The target is a DUF3783 domain-containing protein from Clostridiaceae.

Target sequence: MSLQNSKTILMYGFSKNDEKIVKGAGRQFNVDGFKIIKDHMTEMKIKDILSGDLEKELREQDTGYFLNEKVILFNNLTDRQISGIMRELKVKMNSMPILAVVTKTSINWSFGYLLSHLLQERAWFEKNKGIST

Starting minibinder sequence: MPEEREVLLRVVNEEGDELIVELIPTEDPDLVRLRLTFEIREPDGRVRRIVFKLLVPREDVEDVVRLARLIAQFGEYDRFPFGAFEHEVEEE

All structures and outcomes described here are predictions from a model, and none has been checked by experiment.

## Step 1: E76Y

The starting design is our reference, the best design so far. It has no reliably modelled binding pose, so loop residue E76 has no known partners. Should the binder carry E76Y, its predicted affinity holds about steady. The pose remains unresolved, and the mutation is not kept.

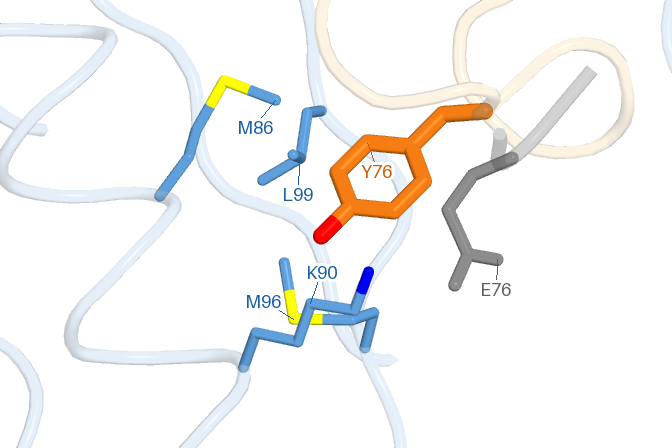
E76Y, with the old side chain in gray, the new one in orange, and target residues M86, K90, M96 and L99 in blue. The close-ups each come from a single predicted structure, whose polar contacts are dashed; the text counts only contacts that most of the models share.

## Step 2: D63T

The binder is altered by D63T in its first helix, where the aspartate's contacts are likewise unknown. Its predicted grip on the target is thereby loosened. No dependable pose emerges to explain why, and D63 stays.

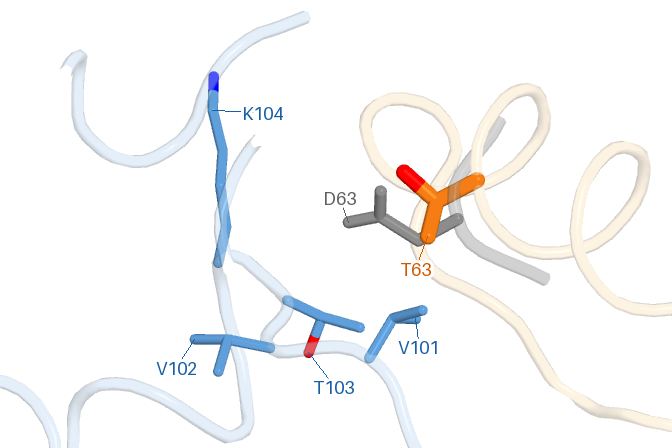
D63T with target residues V101, V102, T103 and K104.

## Step 3: F80I

F80I trades an aromatic loop residue, with no assignable contacts, for a branched aliphatic one. It would seem that this leaves computed affinity about where it was. The binder's placement is still uncertain, and the reference stands.

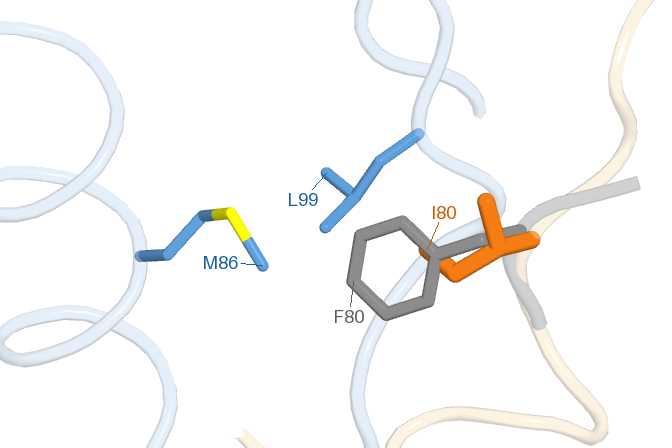
F80I with target residues M86 and L99.

## Step 4: D78G

D78G removes the side chain of another loop residue whose partners are undefined. Should the binder carry it, its expected affinity stays much the same. The more flexible glycine brings no settled pose, and we keep D78.

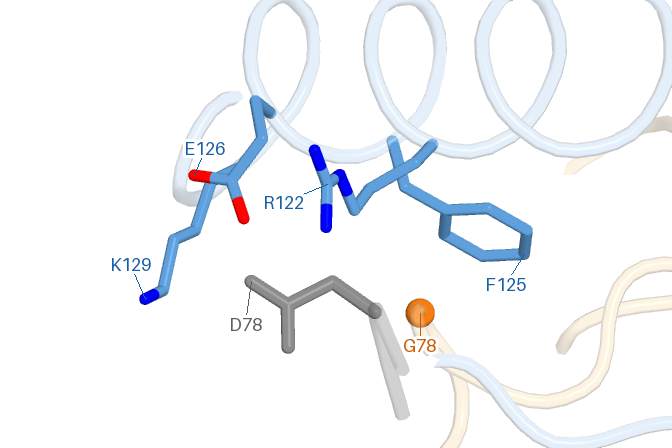
D78G with target residues R122, F125, E126 and K129.

## Step 5: D63K

The binder is altered by D63K, reversing a charge on the still unplaced first helix. Its modelled grip weakens, and the mutation is dropped. There are no trustworthy contacts to consult, but losses with both threonine and lysine suggest that the negative charge is useful.

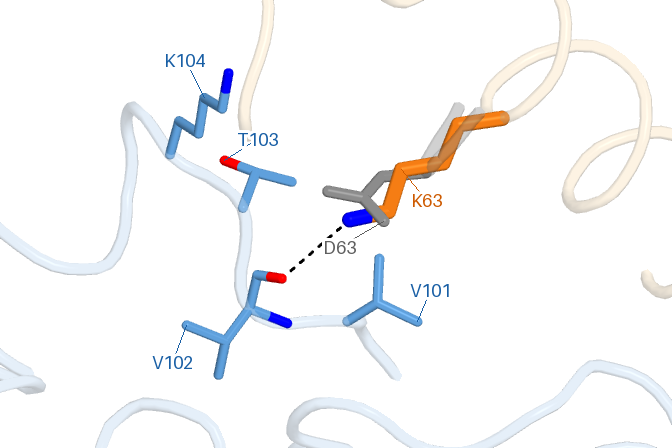
D63K with target residues V101, V102, T103 and K104.

## Step 6: P81A

P81A replaces a loop proline that has no established contacts. It would seem that this leaves predicted affinity far higher.

The binder now has a well-defined pose, in which A81 forms a backbone-to-backbone hydrogen bond with target strand residue L99 and rests against target L118 and E121. Proline restricts the backbone and lacks an amide hydrogen, so removing it probably lets the loop pair with the strand. This design becomes the reference.

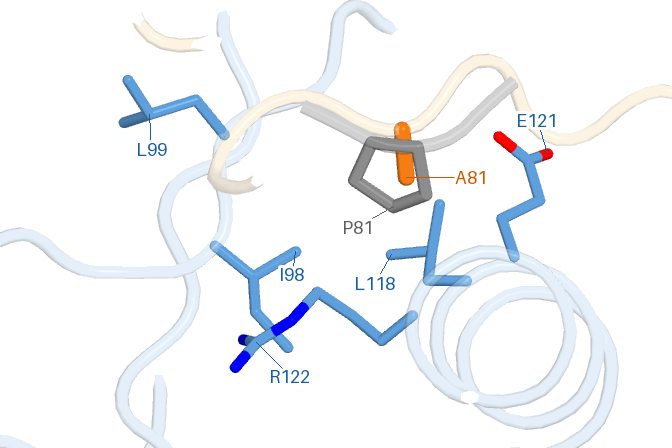
P81A with target residues I98, L99, L118, E121 and R122.

## Step 7: E59Q

In the binder's first helix, E59 lies against target K104. Should the binder carry E59Q, its computed affinity is essentially unchanged. Q59 keeps that contact and hydrogen-bonds to target T105, while binder F85 loses touch with T105. The charge appears dispensable here, but the reference keeps E59.

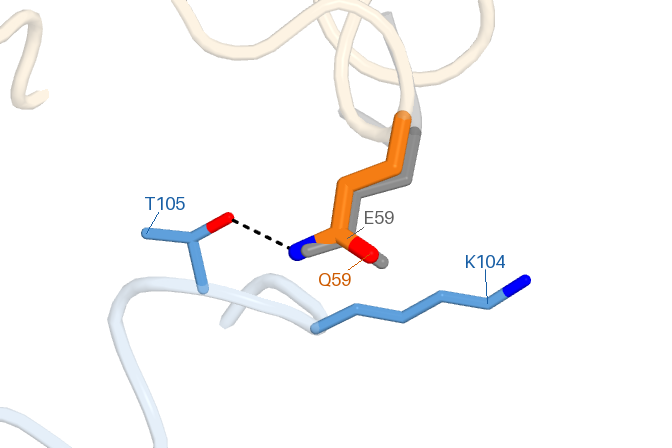
E59Q with target residues K104 and T105.

## Step 8: D60Y

The binder is altered by D60Y, replacing a first-helix aspartate that hydrogen-bonds to target loop residues T103 and T105, including the backbone of T105. Its predicted grip is greatly loosened. The binder can no longer be placed with confidence, probably because a bulky ring cannot reproduce the bonds of a compact carboxylate. D60 stays.

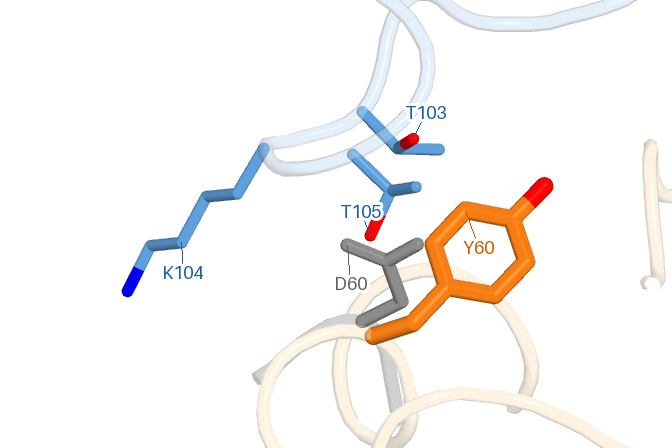
D60Y with target residues T103, K104 and T105.

## Step 9: R79A and H87V

Binder loop residue R79 touches target M96 and bonds to the backbones of M96 and L99, but sits near the target's similarly charged R122. H87, on the binder's fifth strand, contacts target Q120 and E121 and bonds to the Q120 backbone. It would seem that R79A and H87V together leave modelled affinity higher.

A79 retains the backbone bond to L99 and now nestles against that residue, while V87 touches only E121. Binder E76 reaches target M86 and binder Y77 gains a backbone hydrogen bond with R122, although binder D78 and V89 lose interactions with target F125 and W124, respectively. Relief of charge repulsion is a plausible cause, but neither mutation can be credited alone. Both enter the reference.

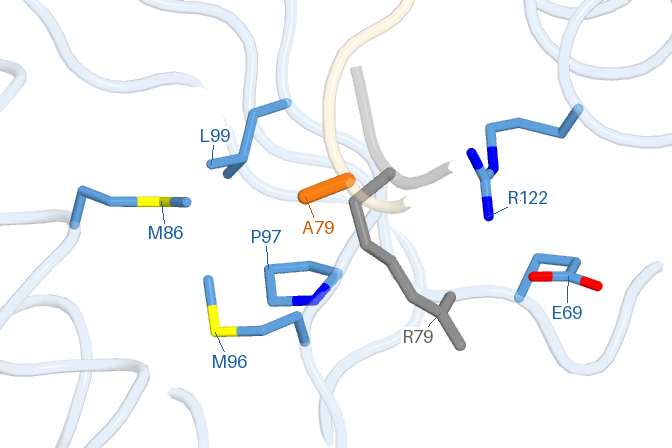
R79A with target residues E69, M86, M96, P97, L99 and R122.

## Step 10: A84S

Binder loop residue A84 only grazes target H117 and E121. Should the binder carry A84S, its predicted affinity holds roughly level. S84 makes backbone hydrogen bonds with both and a side-chain bond to E121, while binder Y77 loses its bond to target R122. New hydrogen bonds may only repay the cost of displacing water. The mutation is set aside.

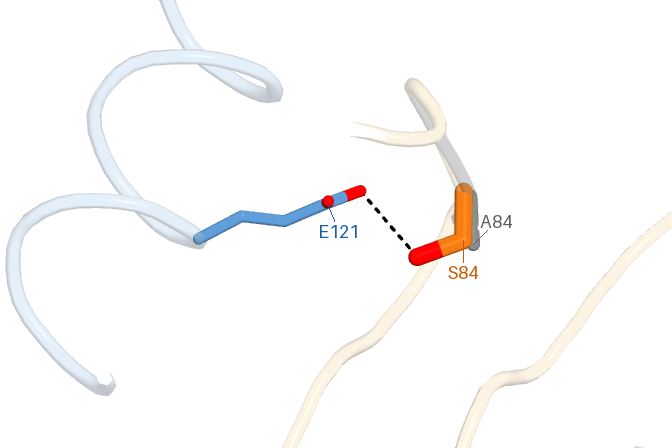
A84S with target residue E121.

## Step 11: D60P

The binder is altered by D60P, removing the aspartate that lies against and bonds to target T103 and T105. Its computed grip slackens sharply. Proline still touches both threonines but bonds to neither, which suggests that contact alone is insufficient here. It may also strain the helix. The reference is unchanged.

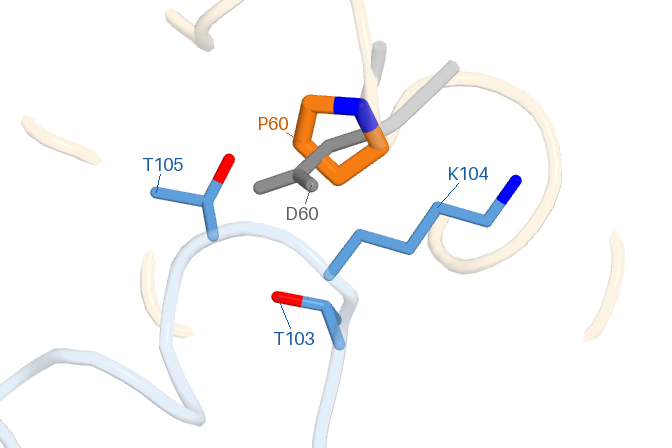
D60P with target residues T103, K104 and T105.

## Step 12: A84Y

A84Y puts a large ring where alanine brushes target H117 and E121. It would seem that expected affinity ends up much as before. Y84 leans on target T103 and W109 and hydrogen-bonds to T103. Among other shifts, however, binder D60 loses its bond to T103 and binder F85 leaves W109. The tyrosine appears to take over existing partners for no net gain, and A84 remains.

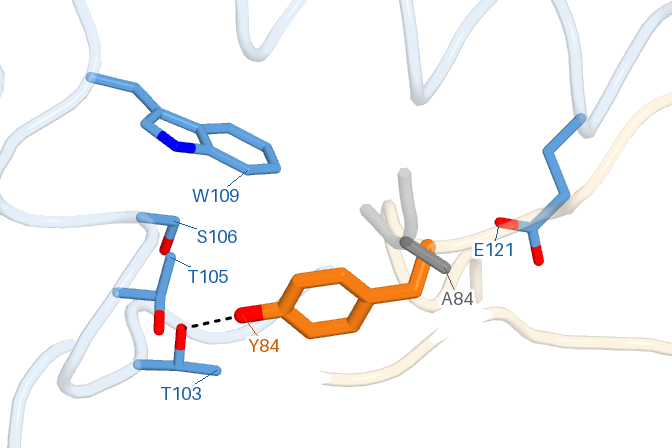
A84Y with target residues T103, T105, S106, W109 and E121.

## Step 13: A81K

In the reference, A81 pairs with the backbone of target L99 and touches target L118, E121 and R122. Should the binder carry A81K, its modelled affinity scarcely moves. K81 preserves these interactions and also reaches target I98. This fits the idea that an available backbone amide matters more here than side-chain size. The lysine is not carried forward.

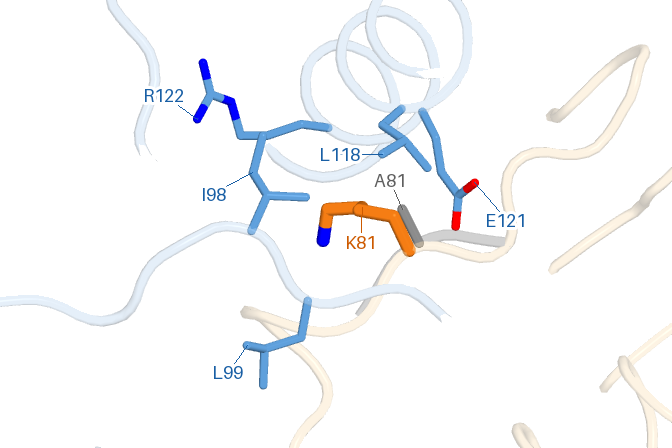
A81K with target residues I98, L99, L118, E121 and R122.

## Step 14: D60L and V89F

The binder is altered by D60L, at the aspartate bonded to target T103 and T105, and V89F, at a fifth-strand valine touching target W124. Its predicted grip becomes far weaker.

The pose shifts, and L60 finds no stable partner. F89 meets target E121 and W124, but binder P57, F74 and E76 lose contacts. The earlier results at position 60 make D60L the likelier cause, though V89F is not tested alone. Neither is kept.

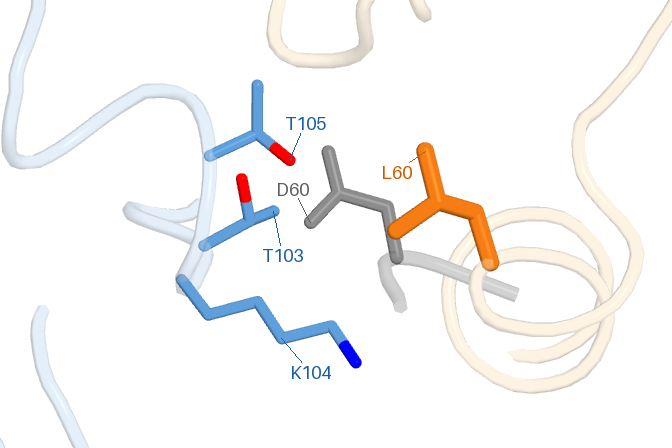
D60L with target residues T103, K104 and T105.

## Step 15: D63N and Y77D

Binder D63 sits against target T103 and bonds to the backbone of target K104. Binder loop residue Y77 touches target F125 and has a backbone hydrogen bond with target R122. It would seem that D63N with Y77D leaves computed affinity far lower.

N63 keeps only the T103 contact, and D77 exchanges the tyrosine's interactions for a salt bridge with target K90. Binder D60 also loses its bond to the target's T105 backbone. Weaker bonding to this target loop would fit the other losses at position 63, but removing the aromatic ring may matter too. Both mutations are discarded.

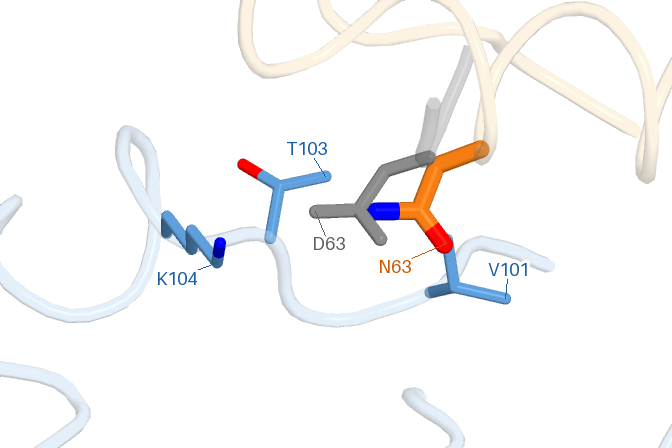
D63N with target residues V101, T103 and K104.

## Step 16: L67F

L67, in the binder's first helix, touches target V101. Should the binder carry L67F, its affinity is predicted to rise.

F67 spreads across target L99, A100 and V101, and the larger ring probably covers this hydrophobic strand more fully. Binder R69 also gains a salt bridge with target D79, while binder E76, Y77 and A79 give up the contacts acquired in step 9. L67F joins the reference.

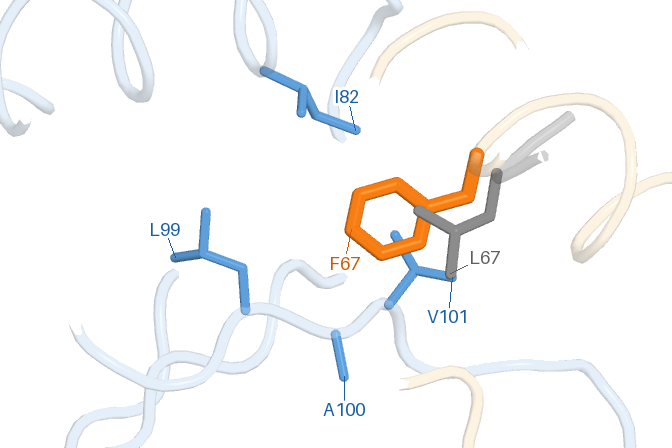
L67F with target residues I82, L99, A100 and V101.

## Step 17: D78E and A81K

The binder is altered by D78E and A81K. Its D78 has a salt bridge with target K129 and a backbone hydrogen bond with target R122, while A81 pairs with target L99 and touches target L118 and E121. The modelled grip is loosened by the pair.

E78 keeps the salt bridge and meets target F125 but loses the R122 bond, and K81 adds contacts with target I98 and R122. Farther away, binder D60, D63 and R66 lose interactions, hinting that the helix sits less well. A81K alone is neutral on the previous reference, so D78E or the combination may be responsible. Neither is retained.

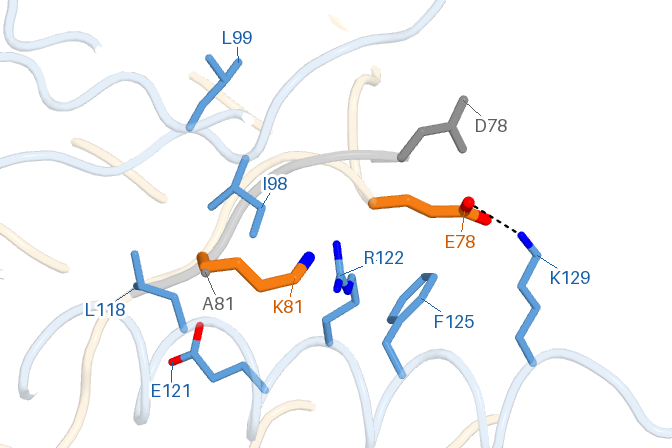
A81K and D78E with target residues I98, L99, L118, E121, R122, F125 and K129.

## Step 18: F67M and V87M

Binder F67 covers target L99, A100 and V101, and binder V87 touches target E121. It would seem that F67M with V87M leaves predicted affinity much lower.

M67 reaches only V101, as leucine did, while M87 still touches E121. Binder F80 gains contacts with target M86 and L99, but binder D63 loses its bond to target K104. Reduced coverage of the strand is a likely contributor, though the two mutations cannot be separated. The reference stands.

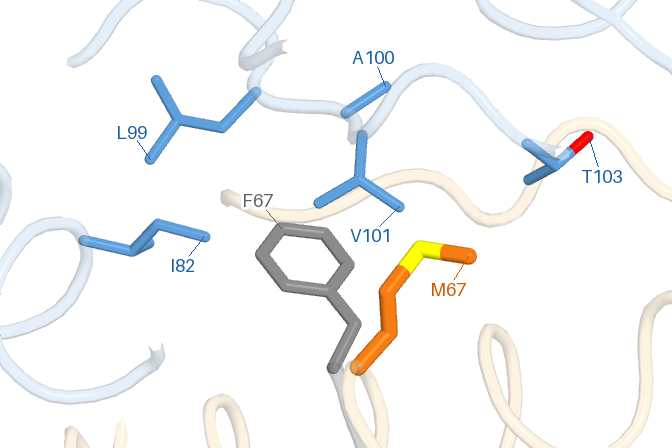
F67M with target residues I82, L99, A100, V101 and T103.

## What the target wants

The best design overall comes from step 16. It carries L67F, R79A, P81A and H87V, has a confidently modelled interface, and is predicted to bind far better than the start.

Final sequence: MPEEREVLLRVVNEEGDELIVELIPTEDPDLVRLRLTFEIREPDGRVRRIVFKLLVPREDVEDVVRFARLIAQFGEYDAFAFGAFEVEVEEE

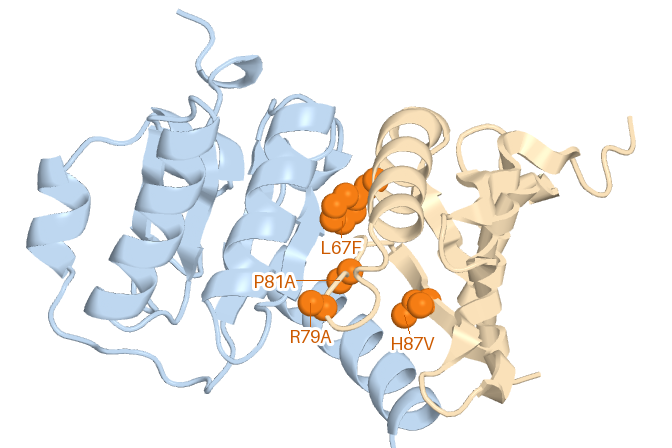
The final complex, with the target in pale blue, the binder in pale orange, and side chains that differ from the start as orange spheres.

Along the target strand from L99 to V101, the predictions favor backbone pairing and hydrophobic cover. Binder positions 79 and 81 supply the pairing, with alanine serving at both, and phenylalanine at 67 supplies the cover. Alanine at 79, near target R122, is favored jointly with valine at 87.

At the target loop from T103 to T105, the predictions favor short, acidic hydrogen-bond acceptors: every design that replaces binder D60 or D63 fares worse. Around these sites, binder R66 and R69 form modelled salt bridges with target D79, and binder I50, F52 and F80 lie against target F125, though the worth of these contacts is not established individually.

The predictions argue against proline at 81, proline or bulky side chains at 60, and loss of the charge at 63. Extra contacts at 59, 81 and 84 bring no clear computed benefit, so a new contact is best weighed against whatever it displaces elsewhere in the interface.